Client: The target is a MoaD/ThiS family protein from Candidatus Schekmanbacteria.

Its sequence: MKIKVRYYNLTLDITKKVEEEIDIPENSTVNDAIKIVCQKYGYAFEQRVTLTMDSMEGKVQRANVYLNNRPVDYEYEYPEKLNTKLKEGDILSFGSLIGGGN

The starting nanobody: QVQLQESGGGLVQAGGSLRLSCAASGNISSIFSTGWYRQAPGKEREFVASIFRGGVTLYADSVKGRFTISRDNAKNTVYLQMNSLKPEDTAVYYCAVDLDTPGGSIGLNLYWGQGTQVTVSS

A model of the two together, with the target as the first chain:
């Protein structure tokens, strides 16, 4: 199946393209797509997708990834987080700055 | 545990072909992808090609159009067909698998084979 990926900020510096379409296995999760993109662009990309955030348990690392303009790993929007299943035509965005956005 | 057995390396003249094999055994159901990496003397190990669950493939730009990765599910074996070989393709070639990790870390979780030497003479 095919999804669209978009790159922002420090991830765009690695990919040199704003967006692309990628092939992923059927029944892939967000984490599966992250692995495929990390394979394509290497460890420097992998490091730039990671956020360090404060939590009630101390500092945690999350993926800076949006699915269809909603954060996946660090807010409650997706209860399965990185295990959220993808659909044909979904849009993943990497490396967006977290606005304080309400 | 997963065990990997690489084979098919050797000496070949420039313009020639080789076929590498990576046979997987043990707990192979956890494999998300199987890939080939290479390391030339004095250089860092680099990605060559990968085949993912469901048959999706990915190639490094330096080998695209010359190398083809494929899988025989009946034999649990991944092949790298290397055509139009160049002296710069000389390296130790490693098979590696990315294993699914439940609740897992971001990125790749690679388990490595022992490597097989490929030498391309001019």
């Amino acid at each position: 199946m095919k999804i669209k990926v978009r790159y922002y900020n420090l991830t765009l510096d690695i990919t040199k393209k704003v967006e692309e379409e990628i092939d992923i296995p059927e029944n892939s999760t967000v984490n599966d797509a992250i692995k495929i993109v990390c394979q394509k662009y290497g460890y420097a990309f992998e490091q730039r997708v990671t956020l360090t955030m404060d939590s009630m348990e101390g500092k945690v690392q999350r993926a800076n990834v949006y699915l269809n303009n909603r954060p996946v790993d660090y807010e409650y929007e997706y209860p399965e987080k990185l295990n959220t299943k993808l659909k044909e035509g979904d849009i993943l965005s990497f490396g967006s700055l977290i606005g304080g956005g309400n | 545990q997963v065990q990997l057995q690489e084979s098919g390396g050797g000496l070949v003249q420039a313009g020639g072909s080789l076929r590498l094999s990576c046979a997987a055994s043990g707990n192979i159901s956890s494999i998300f992808s199987t890939g080939w990496y290479r390391q030339a003397p004095g250089k860092e190990r680099e990605f060559v090609a990968s085949i993912f669950r469901g048959g999706v493939t990915l190639y490094a730009d330096s080998v695209k159009g010359r190398f083809t990765i494929s899988r025989d599910n009946a034999k649990n074996t991944v092949y790298l067909q290397m055509n139009s070989l160049k002296p710069e393709d000389t390296a130790v070639y490693y098979c590696a698998v990315d294993l699914d990790t439940p609740g897992g870390s971001i990125g790749l979780n690679l388990y490595w084979g022992q490597g097989t030497q490929v030498t391309v003479s001019s």

Consultant: Every structure and effect on binding described here is computed rather than measured.

Client: What do the binder edits Arg53Trp, Val56Lys and Leu99Gln do?

Consultant: The design scores far below the starting nanobody, which remains our reference. Binder Val56, in CDR2, originally rests against target Asp23, Ile24 and Pro25, while Arg53 and Leu99 only graze the target. Lysine may suit that partly nonpolar patch poorly, but the new complex is too uncertain to tell.

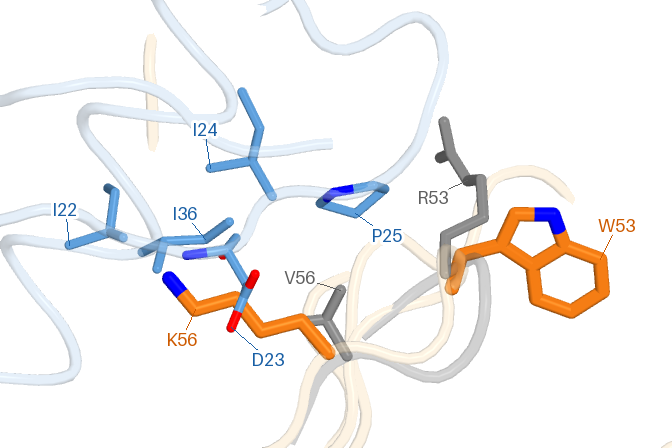
Val56Lys and Arg53Trp overlaid on the reference pose near target Asp23, Ile24 and Pro25, with old side chains gray, new ones orange and target residues blue. Throughout, dashed lines are the polar contacts of just the one model drawn; the text goes by what most predictions agree on, which may be fewer bonds.

Client: And Phe32His with Gly107Met?

Consultant: They are predicted to diminish binding greatly. Binder Phe32, in CDR1, lies against target helix residues Asp32, Lys35 and Ile36, and Gly107, in CDR3, skims target Lys35, Cys38 and Glu46. Histidine is more polar and methionine needs more room, though without a reliable pose either explanation is tentative.

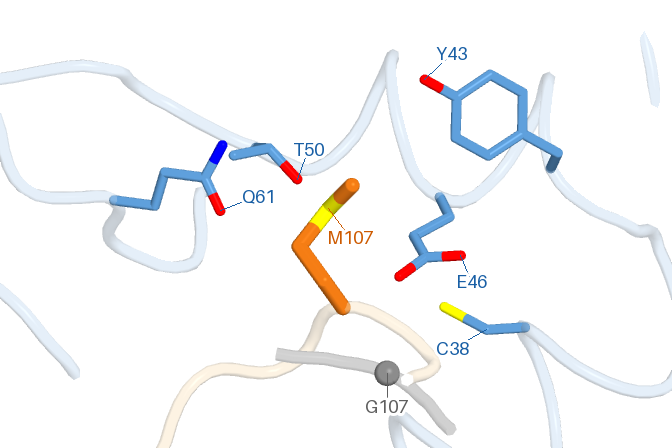
Gly107Met beside target Cys38, Tyr43 and Glu46.

Client: How about Phe52Trp, Arg53Tyr and Leu108Glu?

Consultant: This design scores far below the reference, and its placement is uncertain. Binder Phe52 normally meets target Ile36 and Gln39, and binder Leu108 meets target Lys35 and Gln39. A larger ring or a new charge could disturb that fit along the helix.

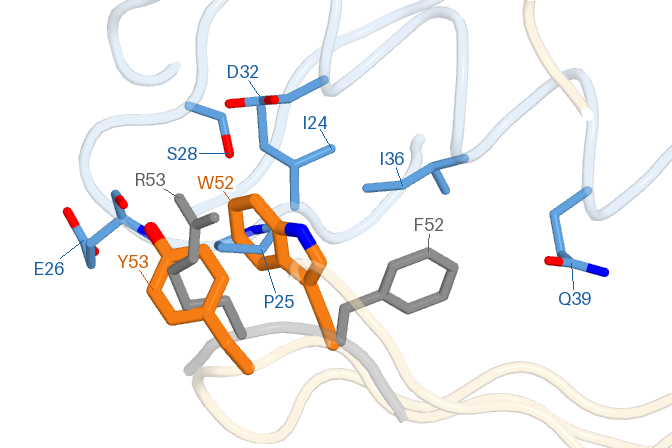
Phe52Trp and Arg53Tyr overlaid on the reference pose near target Pro25, Ile36 and Gln39.

Client: What happens with Phe32Asp, Arg53Val and Ile106His?

Consultant: The set is predicted to be strongly deleterious. No dependable pose emerges, but aspartate would replace the binder's aromatic contact with a negative charge near the target's own Asp32. Histidine might also upset binder Ile106's contact with target Arg62 and Ala63.

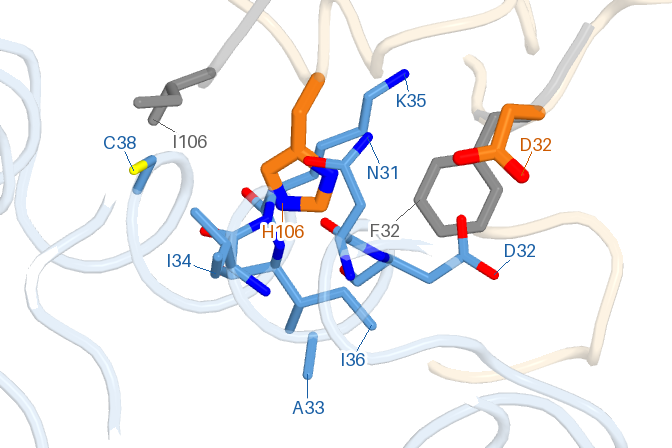
Ile106His and Phe32Asp overlaid on the reference pose near target Asp32, Lys35 and Ile36.

Client: And Gly103Pro with Gly104Tyr?

Consultant: The pair is predicted to be neutral, so the reference stays. Neither CDR3 position touches the target consistently, before or after. The backbone of binder Gly107 gains a hydrogen bond to target Lys35, without evident benefit.

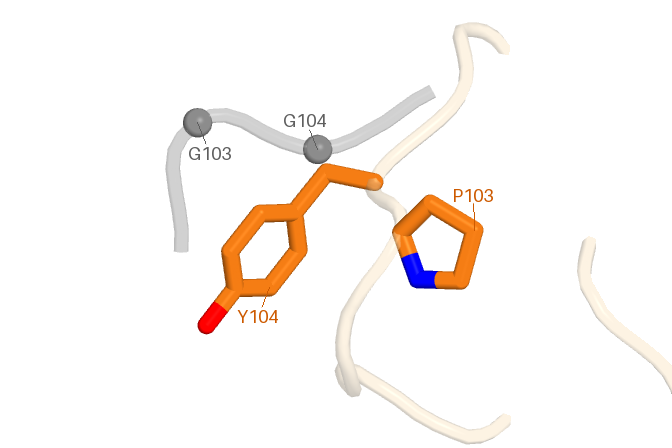
Gly104Tyr and Gly103Pro, with no target residue near enough to draw.

Client: What about Phe52Trp with Ser105Ala?

Consultant: It scores far below the reference and cannot be placed reliably. Binder Ser105 only brushes target Asn31, whereas binder Phe52 sits against the helix. Both designs carrying Trp52 fare badly, suggesting limited room there, although neither isolates that edit.

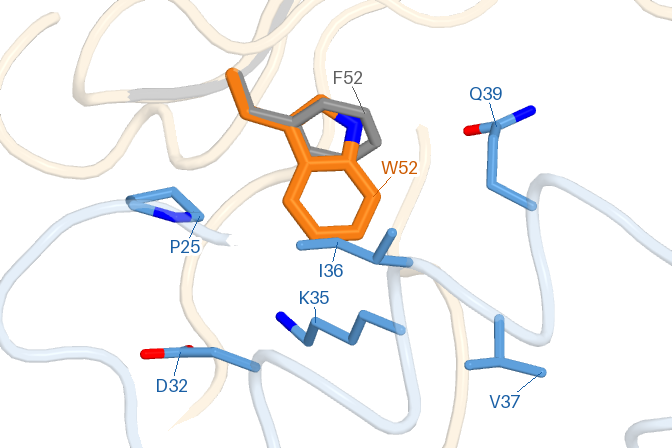
Phe52Trp overlaid on the reference pose near target Pro25, Ile36 and Gln39.

Client: How do Leu58Phe, Gly107Leu and Leu108Met fare?

Consultant: They are predicted to diminish binding sharply. In the reference, binder Leu58 contacts target Gln39 and Lys40, and binder Leu108 also reaches Gln39. Added bulk and altered shapes may crowd the helix, but there is no trustworthy structure to confirm it.

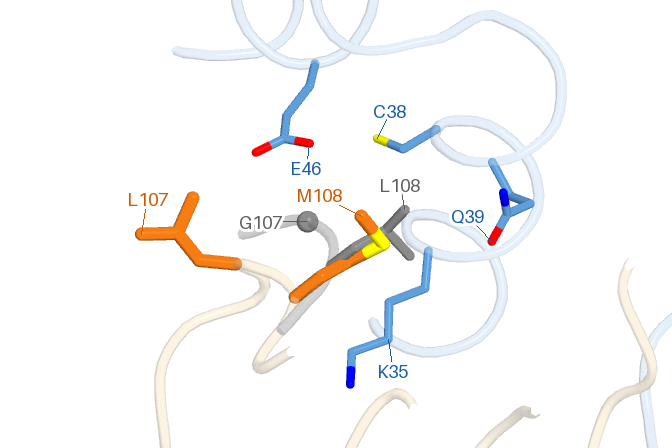
Leu108Met and Gly107Leu overlaid on the reference pose near target Lys35, Cys38, Gln39 and Glu46.

Client: And Phe32Lys with Gly107Leu?

Consultant: The design scores far below the reference, with no settled pose. Lysine might seem a natural partner for target Asp32, but it would also neighbor target Lys35. Histidine, aspartate and lysine at binder position 32 all accompany large losses, suggesting a need for a nonpolar ring, though each comes with other edits.

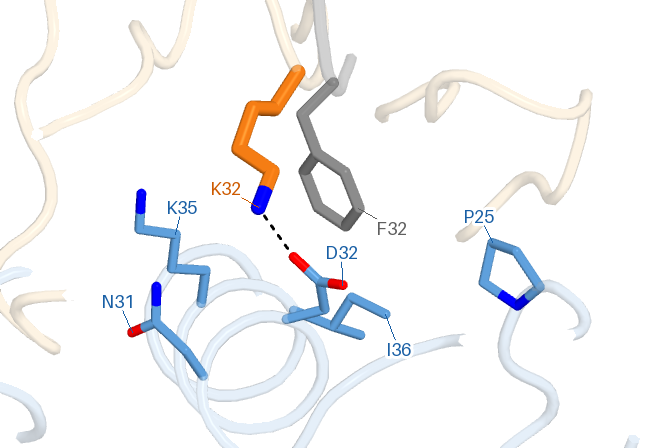
Phe32Lys beside target Asp32, Lys35 and Ile36.

Client: What do Ile28Thr and Asp98Leu do?

Consultant: They are predicted to boost binding, and this design becomes the reference. Binder position 28 makes no lasting contact either way. In CDR3, Asp98 gives up its salt bridge to target Lys35, and leucine lies against Lys35 and Gln39, perhaps favoring the nonpolar stems of these polar residues. Elsewhere, binder Ser33 gains a hydrogen bond to Gln39 as binder Ser50 and Leu58 lose their packing there. Framework Phe47 now meets target Lys40, and framework Asp61 forms a salt bridge with target Lys17.

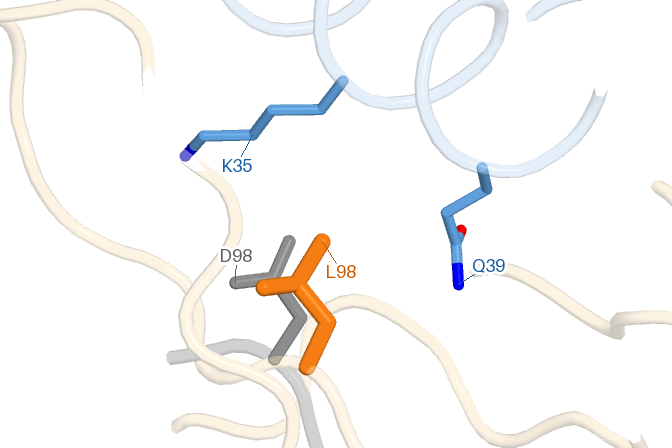
Asp98Leu beside target Lys35 and Gln39.

Client: On that background, what about Gly104Tyr, Ile106Val and Gly107Glu?

Consultant: The combination is predicted to be beneficial and is carried forward as the reference. Where binder Gly104 only grazes target Leu82, tyrosine nestles against target Ile34, Ala63 and Leu82 and hydrogen-bonds to Thr50. Binder residue 106 moves from target Val49 and Ala63 to Lys35, Cys38 and Gln39, while binder Glu107 gains contact with target Tyr43.

The loop's backbone also engages: residues 102 to 104 hydrogen-bond to target Asn31, and 106 and 107 to target Glu46. Since Tyr104 finds no partner in the earlier design with Pro103, its fit probably depends on its surroundings.

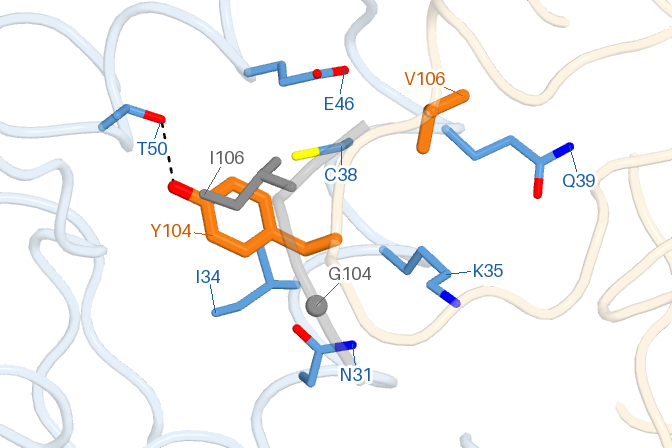
Ile106Val and Gly104Tyr near target Asn31, Ile34, Cys38 and Thr50, with the old binder overlaid on the new pose.

Client: How about Arg53Tyr, Thr101Glu and Gly103Arg?

Consultant: That design scores far below the reference. Binder residue 53 trades a hydrogen bond to the target's Glu26 backbone for bonds to Ser28 and Asp32, and residue 101 keeps its backbone bond to target Lys35. Binder Arg103 forms a salt bridge with target Asp73 but loses glycine's backbone bonds to Asn31 and Lys35. The new polar contacts apparently cannot compensate for a loosened loop.

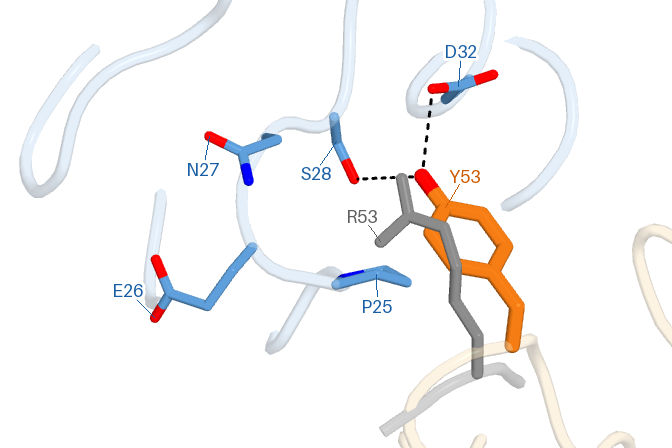
Arg53Tyr beside target Pro25, Glu26, Ser28 and Asp32.

Client: And Phe52Tyr, Arg53Thr and Val106His?

Consultant: They are predicted to be strongly deleterious. Binder Tyr52 adds a hydrogen bond to target Gln39, but Thr53 loses the bond to target Glu26. Binder His106 leaves valine's place on the helix for target Thr50 and Gln61, giving up the backbone bond to Glu46. Binder Asp100 also loses its salt bridge to target Lys35. Histidine may be too large for the valine site.

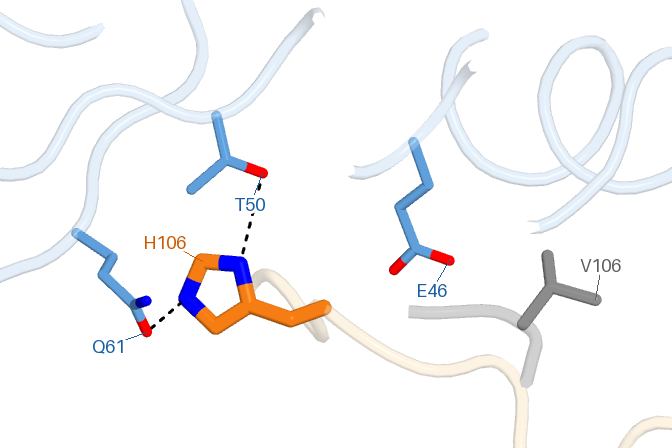
Val106His near target Glu46, Thr50 and Gln61, with the old binder overlaid on the new pose.

Client: What happens with Thr101Ala and Val106Thr?

Consultant: The design scores about level with the reference, which is retained. Binder Ala101 keeps the backbone bond to target Lys35. Binder Thr106, similar in shape to valine, stays against target Cys38 and adds a side-chain hydrogen bond to Glu46. That may offset the loss of some loop backbone bonds to target Asn31 and Lys35.

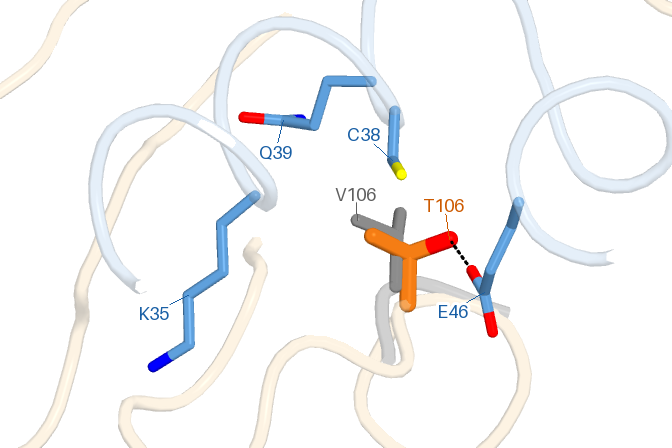
Val106Thr beside target Lys35, Cys38, Gln39 and Glu46.

Client: What about Tyr104Gly with Glu107Ser?

Consultant: These edits are predicted to diminish binding. Glycine loses tyrosine's contacts with target Ile34, Ala63 and Thr50, and only skims Asn31 and Leu82. Serine loses the contact with target Tyr43 and the backbone bond to Glu46. Either loss could contribute.

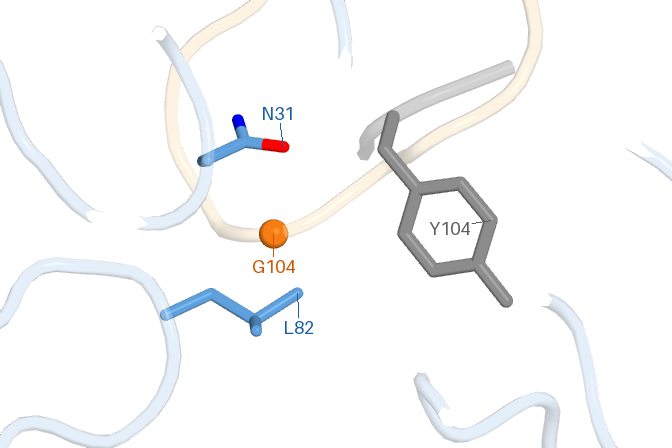
Tyr104Gly near target Asn31 and Leu82, with the old binder overlaid on the new pose.

Client: And Tyr104Gly, Glu107Arg and Leu110Phe?

Consultant: This scores below the reference. Binder Phe110 makes fuller contact with target Gln39 than leucine does, but the tyrosine contacts disappear, and binder Arg107 only brushes target Glu46 and Gln61. The added ring seems insufficient to replace the grip at 104 and 107.

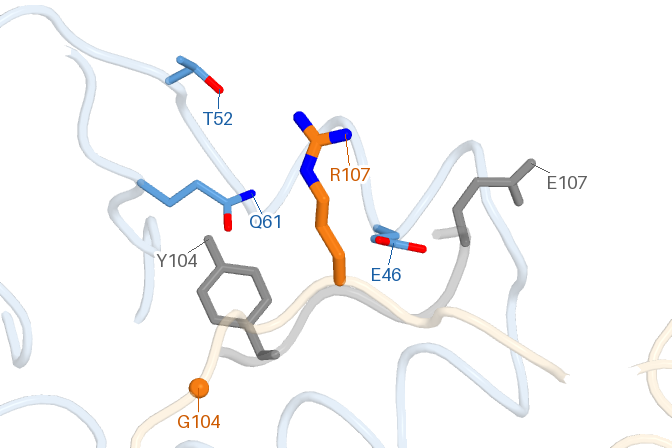
Tyr104Gly and Glu107Arg near target Glu46, Thr52 and Gln61, with the old binder overlaid on the new pose.

Client: How do Leu98Asp, Gly103Thr and Tyr104Gly fare?

Consultant: They are predicted to diminish binding greatly. Binder Asp98 replaces leucine's now light touch on target Gln39 with the original salt bridge to Lys35. However, binder residue 103 exchanges its backbone bonds to target Asn31 and Lys35 for contact with Asn83, and the tyrosine anchor is gone. The loop's seating probably matters more than that salt bridge.

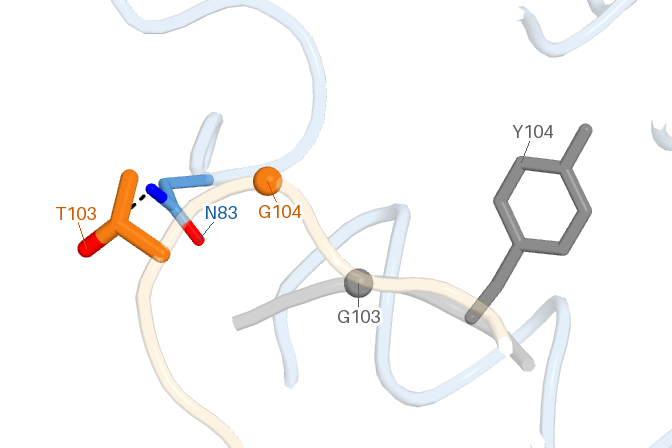
Tyr104Gly and Gly103Thr near target Asn83, with the old binder overlaid on the new pose.

Client: Which design comes out best overall?

Consultant: The one carrying Ile28Thr, Asp98Leu, Gly104Tyr, Ile106Val and Gly107Glu. It scores far above the start, with a confidently predicted interface.

Its sequence: QVQLQESGGGLVQAGGSLRLSCAASGNTSSIFSTGWYRQAPGKEREFVASIFRGGVTLYADSVKGRFTISRDNAKNTVYLQMNSLKPEDTAVYYCAVLLDTPGYSVELNLYWGQGTQVTVSS

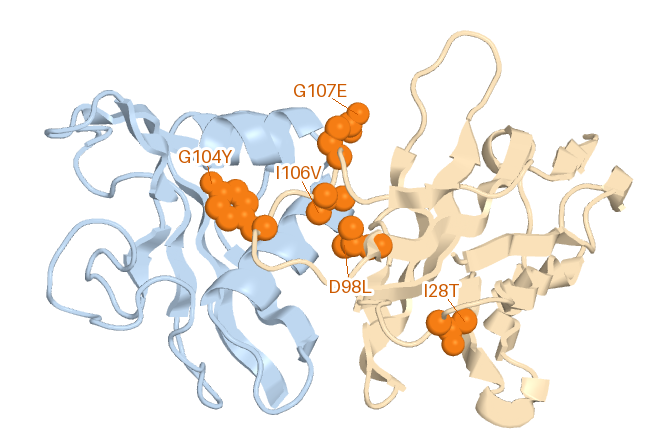
The final complex, with the target pale blue, the binder pale orange and side chains that differ from the start as orange spheres.

Client: So what does this target want from a binder?

Consultant: The predictions favor nonpolar cover for the target helix from Asn31 to Lys40 and nearby Pro25, supplied by binder Phe32, Phe47, Phe52, Val56 and Leu58. Around these, binder Ser33 and Ser50 hydrogen-bond to target Gln39, Arg53 reaches the target's Glu26 backbone, and Asp61 and Asp100 pair with target lysines.

In CDR3, they favor leucine at 98, glycine at 103, tyrosine at 104, a compact branched residue such as valine or threonine at 106, and glutamate at 107, with the backbone bonded to target Asn31, Lys35 and Glu46. Because the edits come in groups, these individual preferences are inferences. The predictions argue against polar or charged replacements for binder Phe32, tryptophan at 52, histidine at 106, removing Tyr104, and gaining a salt bridge at the cost of the loop's backbone contacts.